# Minibinder variants against a bacterial DUF4248 domain-containing protein

Target, a bacterial DUF4248 domain-containing protein: MEDEPVFRIRTYRKKELAHLYCPDITERCAIRTLTHWIKLNKELYAALLHTGYTPRARTFVPKQVSIIVRYLDEP

Starting minibinder, 72 residues: SRRSTVIRDGDRTYRVVLDGDILTATVDGETYTFRRRDRGGMALFAPLSRLPHSLPNIDEVVERAAAILLAQ

Folding the sequences together gives this model.
């Protein structure tokens, strides 16, 4: 029986989304990595900042998640 | 296939090797390993192990090195 979770655009905690992108490392390291990837992509970072995002944010609202996926692909 | 470069950041010297999808950075006598992940048309690097807080810029150093090595 195959049971694959479907990625959806919704509110995520940063730790939750980071784990989806980087499932093979610790949660702390995954958060650091996702934060770095966001800052590295200047268009992504600018678009997120426009929504009120800061690097200290603990959650991503659906609009922010859709922006992240546009630039980093689905996890 | 195996490429390397040196990146200086402050008083630290990072020796970076990219071999296939594995990047290693050696600094202060320690080696840190990253795996290449292509996302959104960009080569991104995920650490395979814990990174020390004493090296806050290693992520940026890895990306600078990767840009040099992938342009070869």

The site includes a helical stretch of the target carrying Arg28, Cys29, Arg32, Thr33, His36, Trp37 and Leu40, along with Tyr21, nearby loop residues and the C-terminal segment from Tyr71 to Pro75. The binder meets it with its fourth and fifth strands, adjoining loops and first helix.

All structures and binding effects described here are computed, and none is an experimental measurement. Each candidate carries one edit to the binder and is compared with the baseline, the best design up to that point.

## Arg39 to Glu

Changing Arg39 to Glu is expected to reduce affinity sharply. The arginine lies against target Tyr21, Trp37 and Leu72 and hydrogen-bonds to the backbone of target Glu74. With glutamate, no reliable complex emerges. It cannot donate that hydrogen bond, and the target's acidic tail probably repels it.

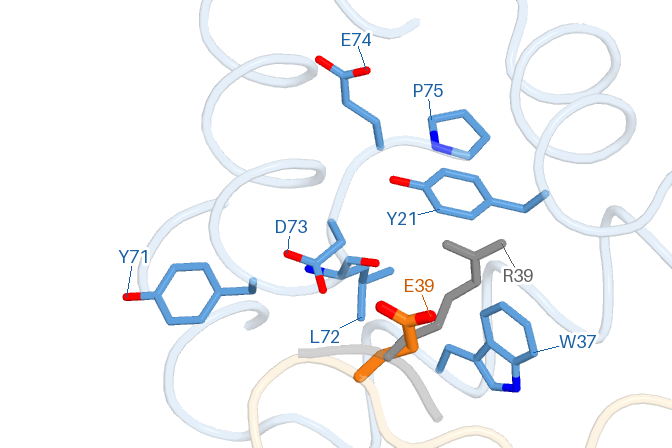
Arg39 to Glu, with the old side chain in gray, the new one in orange, and target residues including Tyr21, Trp37, Leu72 and Glu74 in blue. Only one of the repeated predictions is pictured each time, with dashes for its possible hydrogen bonds; the text follows the consensus of the predictions, so the two can differ.

## Leu48 to Pro

The Leu48 to Pro candidate is predicted to bind more weakly. Either loop residue only grazes target Ile25. Elsewhere, binder His53 gains a hydrogen bond to target Arg28, while binder Pro47 loses contact with target Cys29. Proline's restricted backbone may reshape the loop unfavorably.

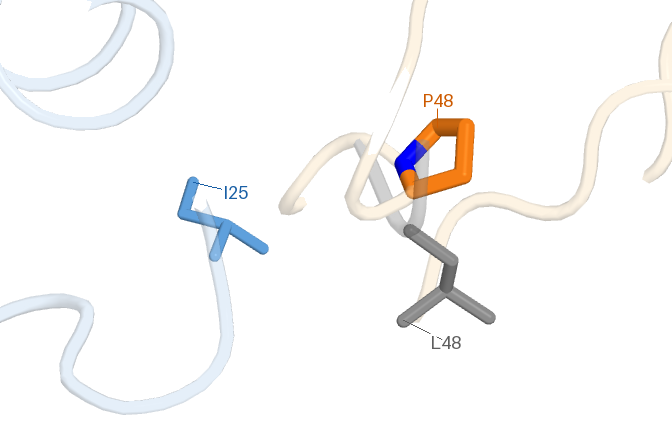
Leu48 to Pro beside target Ile25.

## Met42 to Tyr

Predicted affinity decreases greatly with Met42 to Tyr. The methionine, on the fifth strand, rests against target Leu40 and Asn41, whereas the tyrosine candidate cannot be placed with confidence. A rigid ring may not fit where a flexible chain does.

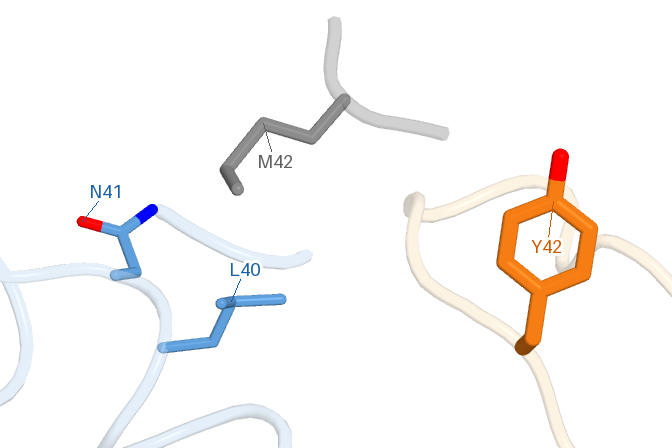
Met42 to Tyr, overlaid on the earlier design's pose, with target Leu40 and Asn41.

## Arg39 to Asp

With Arg39 to Asp, the binder is predicted to bind far more weakly. Arginine's packing against target Tyr21, Trp37 and Leu72 and its bond to the Glu74 backbone give way to an uncertain binding mode. Aspartate likely shares glutamate's charge problem and offers even less surface for packing.

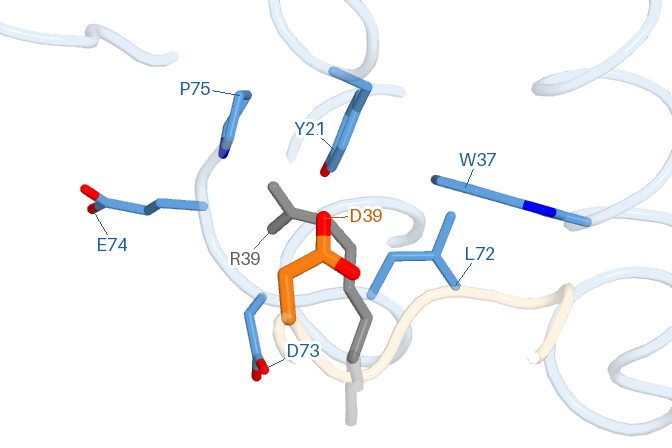
Arg39 to Asp, overlaid on the earlier design's pose, near target Tyr21, Trp37, Leu72 and Glu74.

## Phe45 to Leu

Phe45 to Leu is expected to reduce affinity. This fifth-strand residue hydrogen-bonds to target Trp37 through its backbone, and the leucine version has no dependable placement. Since leucine has the same backbone groups, the contact does not explain the loss. The ring may instead support the binder's own fold.

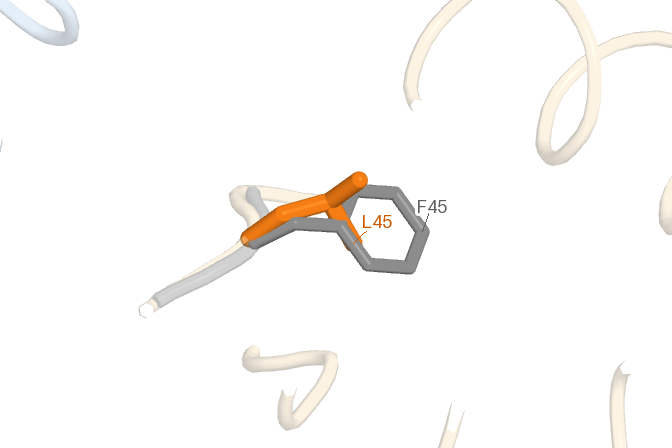
Phe45 to Leu, with no target residue close enough to be drawn.

## Ile58 to Glu

Predicted affinity decreases with Ile58 to Glu. The isoleucine, in the first helix, only brushes target Arg32. Glutamate forms a salt bridge with it, while binder Pro47 loses contact with target Cys29. Giving up a hydrophobic residue that may steady the helix could cost more than the new charge pair returns.

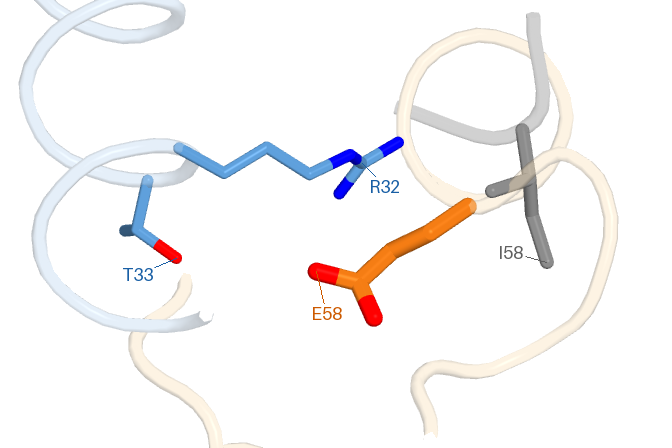
Ile58 to Glu with target Arg32 and Thr33.

## Arg37 to Tyr

Arg37 to Tyr leaves predicted affinity about the same and is not kept. Both side chains reach from the fourth strand to lie against target Trp37, suggesting that either supplies adequate packing. Binder Pro47 again parts from target Cys29, here without an evident penalty.

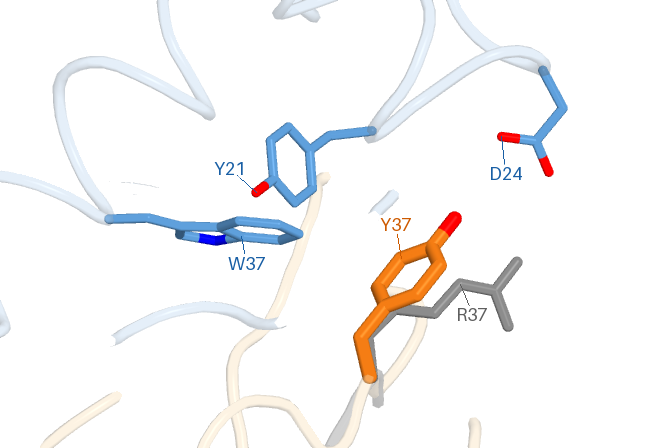
Arg37 to Tyr with target Tyr21, Asp24 and Trp37.

## Leu44 to Phe

The Leu44 to Phe candidate is predicted to bind much more weakly. Leucine on the fifth strand sits against target Trp37, but with phenylalanine the complex is poorly defined. Both are hydrophobic, so the likely problem is the ring's size or shape.

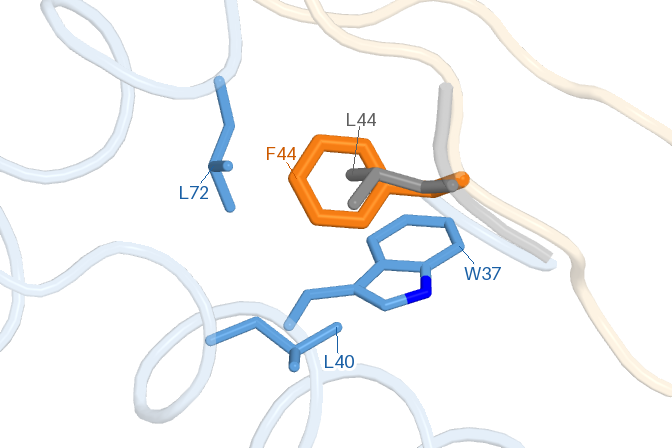
Leu44 to Phe with target Trp37, Leu40 and Leu72.

## His53 to Asp

His53 to Asp is expected to enhance affinity, and this candidate becomes the baseline. The loop histidine has no consistent partner on the target, whereas aspartate forms a salt bridge with target Arg28. Pairing with that positive charge plausibly explains the gain, which comes even as binder Pro47 loses contact with target Cys29.

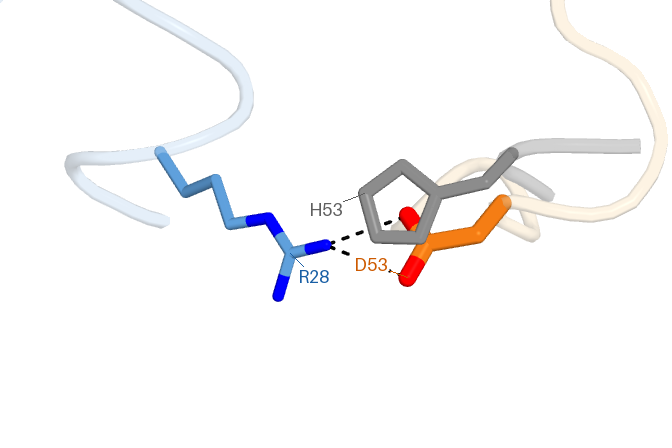
His53 to Asp beside target Arg28.

## Phe45 to Val

Predicted affinity decreases steeply with Phe45 to Val. The baseline has a backbone hydrogen bond from this position to target Trp37, while the valine candidate finds no convincing bound arrangement. As with leucine, a smaller side chain may leave the binder's strand poorly supported.

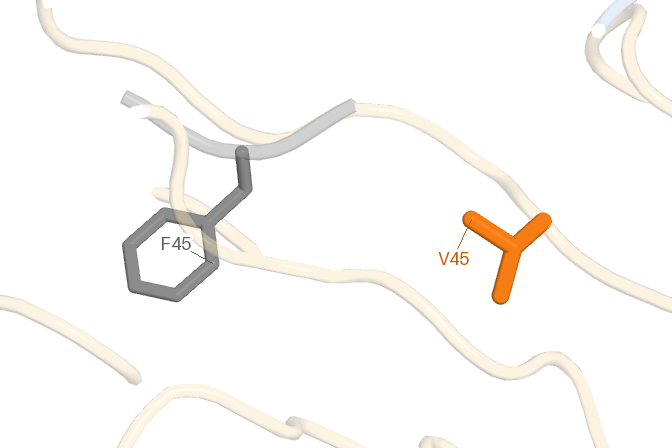
Phe45 to Val, overlaid on the earlier design's pose, with no target residue near enough to be drawn.

## Leu51 to Glu

With Leu51 to Glu, predicted affinity is essentially unchanged, and leucine stays. It leans on target Arg32 from the loop, whereas glutamate makes no lasting target contact. Placing an acid near an arginine does not guarantee a salt bridge.

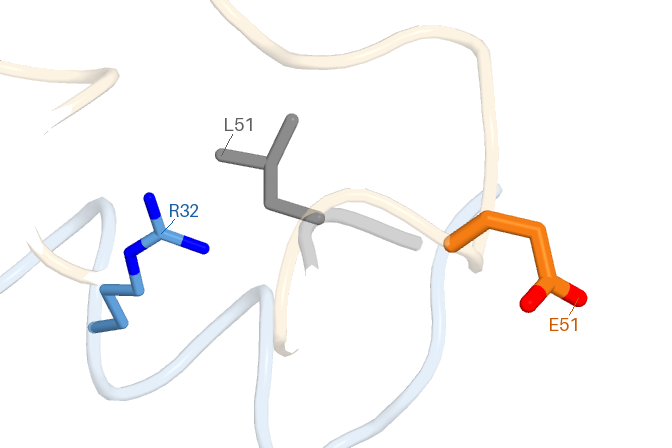
Leu51 to Glu beside target Arg32.

## Arg39 to Ile

Arg39 to Ile is expected to reduce affinity greatly. Isoleucine still touches target Trp37 and Leu72, but lacks arginine's contact with target Tyr21 and its hydrogen bonds, which in this baseline reach the backbone of target Leu72 and Glu74. Together with the acidic edits, this suggests that arginine's length and hydrogen-bond donors matter beyond hydrophobic packing alone.

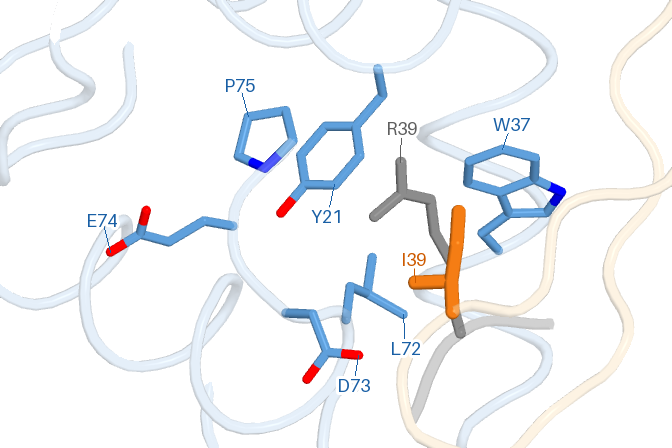
Arg39 to Ile near target Tyr21, Trp37, Leu72 and Glu74.

## Glu63 to Ser

The Glu63 to Ser candidate is predicted to bind far more tightly and becomes the baseline. In the first helix, serine keeps glutamate's hydrogen bond to target His36 and its contact with target Leu40, but no longer presses against the histidine.

Elsewhere, the backbones of binder Pro52 and Asp59 gain hydrogen bonds to target Arg32 and His36, respectively. Binder Pro47 regains target Cys29, while binder Arg39 loses contact with target Trp37. A smaller polar residue may let the helix and loop settle better against the target.

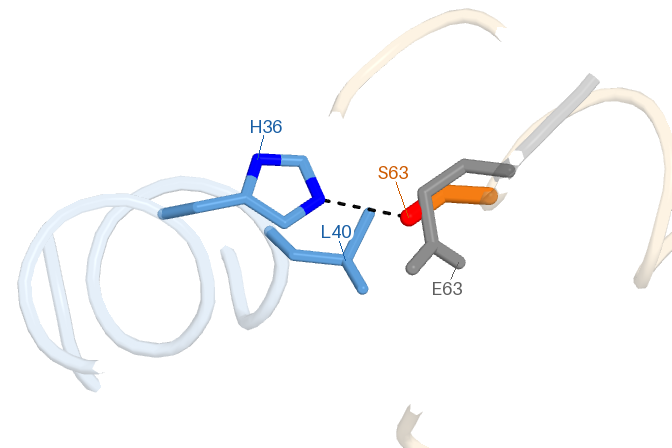
Glu63 to Ser with target His36 and Leu40.

## Pro52 to Asp

Pro52 to Asp has little effect on predicted affinity and is not carried forward. Proline's backbone hydrogen bond to target Arg32 gives way to a glancing contact, and binder Arg50 replaces binder Pro47 against target Cys29. The loop seems to trade contacts at little net cost.

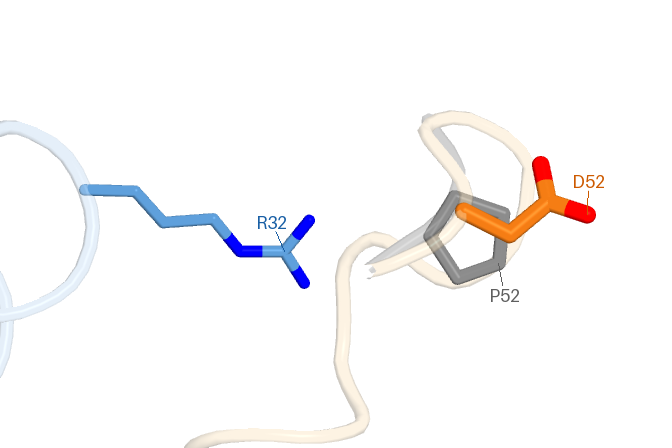
Pro52 to Asp beside target Arg32.

## Phe45 to Asp

A large decrease in predicted affinity follows Phe45 to Asp. The backbone hydrogen bond to target Trp37 survives. Binder Pro47 loses target Cys29, but that also happens with harmless edits, so the contacts leave the result unexplained. All three replacements are consistent with a structural role for the phenylalanine ring.

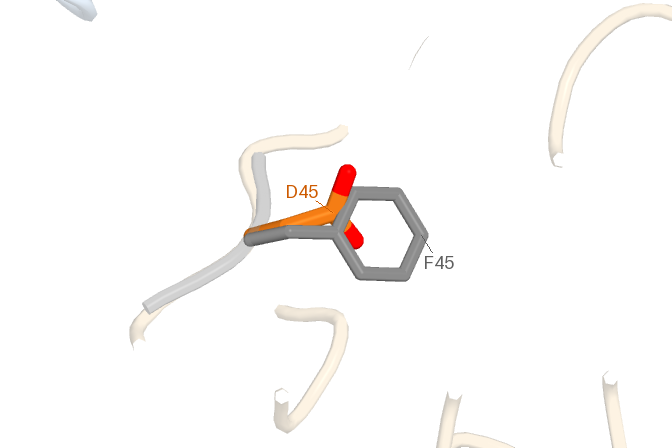
Phe45 to Asp, with no target residue close enough to appear.

## Ser63 to Val

With Ser63 to Val, the binder is predicted to bind much more weakly. Valine still touches target Leu40 but has no hydroxyl to bond with target His36. Target Arg32 also loses its hydrogen bonds to the backbones of binder Pro52 and Leu55, and its packing with binder Asp59. The position appears to need polarity as well as small size.

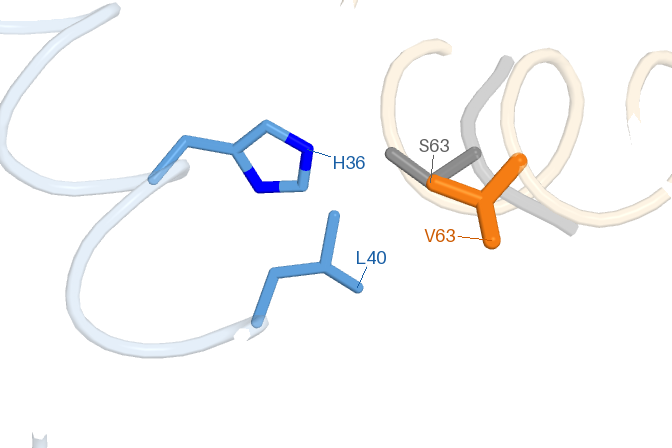
Ser63 to Val with target His36 and Leu40.

## Leu48 to Phe

Predicted affinity holds about steady with Leu48 to Phe, so the baseline stands. Like leucine, the ring only skims target Ile25. Binder Pro47 loses target Cys29, and binder Arg50 no longer sits near the like charge of target Arg28. Extra bulk here seems to find no additional target surface.

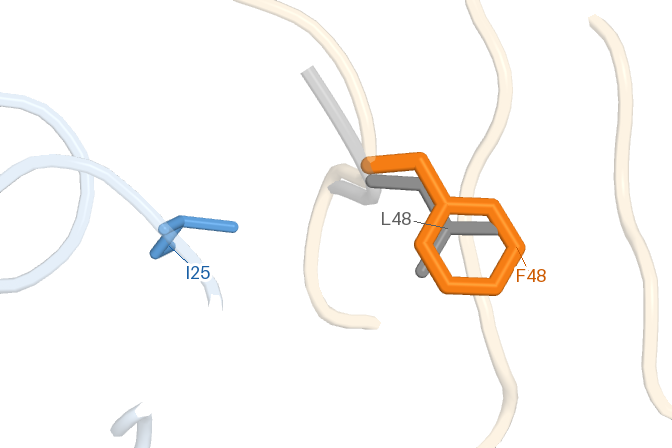
Leu48 to Phe beside target Ile25.

## Arg50 to Asp

Predicted affinity increases with Arg50 to Asp, which joins the baseline. The loop arginine puts a positive charge close to target Arg28. Aspartate instead hydrogen-bonds to the backbone and side chain of target Thr26 and nestles against target Thr26 and Cys29. These contacts and the relief of repulsion apparently outweigh the loss of binder Phe45's backbone bond to target Trp37 and binder Pro47's contact with target Cys29.

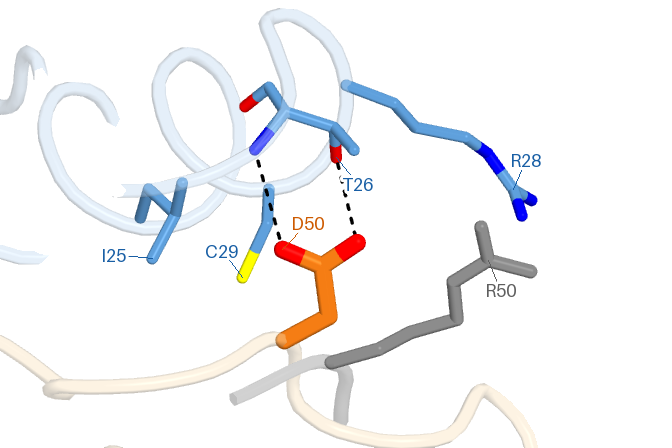
Arg50 to Asp with target Ile25, Thr26, Arg28 and Cys29.

## Asp50 to Thr

Asp50 to Thr is expected to reduce affinity, so aspartate stays. Threonine still touches target Thr26 but loses the hydrogen bonds to it and the contact with target Cys29. Because threonine also avoids repelling target Arg28, aspartate probably contributes more than the mere removal of a positive charge.

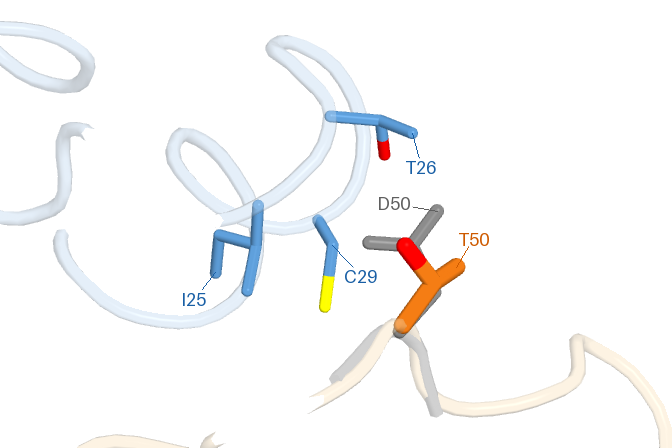
Asp50 to Thr with target Ile25, Thr26 and Cys29.

## The resulting design

The best design combines His53 to Asp, Glu63 to Ser and Arg50 to Asp. It is predicted to bind far more tightly than the starting minibinder, and its interface is modelled with confidence.

Final sequence: SRRSTVIRDGDRTYRVVLDGDILTATVDGETYTFRRRDRGGMALFAPLSDLPDSLPNIDEVVSRAAAILLAQ

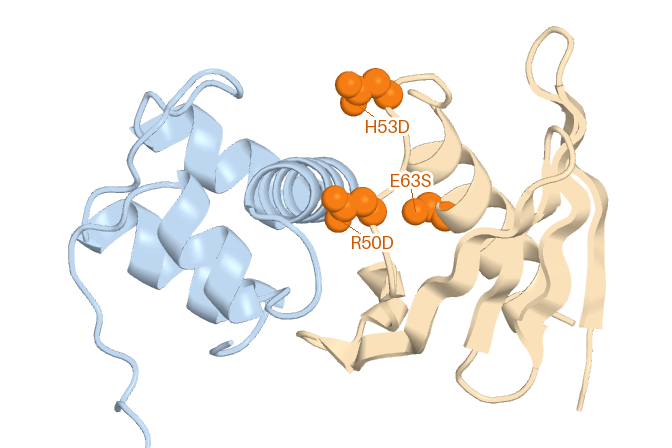
The whole final complex, with the target in pale blue, the binder in pale orange and side chains that differ from the start as orange spheres.

## What this target wants from a binder

On the binder's strands, the predictions favor Arg39, which lies against target Tyr21 and Leu72 and donates hydrogen bonds to the backbone of the target's tail. Binder Gly40 adds a backbone bond to target Asp73. Nonaromatic hydrophobic residues cover the neighboring patch, with binder Met42 on target Leu40 and Asn41, and binder Leu44 and Ala46 on target Trp37. Binder Phe45 is also preferred, probably for internal support.

In the binder's loop, the predictions favor Asp50 to hydrogen-bond with target Thr26 and Asp53 to pair with target Arg28. Target Arg32 is already held by binder Asp59 and the loop backbone, and further acids at binder positions 51, 52 or 58 bring no predicted gain. In the helix, small, polar Ser63 suits target His36 and Leu40 better than glutamate or valine.

The binder edits to avoid, according to the predictions, are an acid or isoleucine at 39, tyrosine at 42, phenylalanine at 44, smaller residues at 45, proline at 48, glutamate at 58 and valine at 63.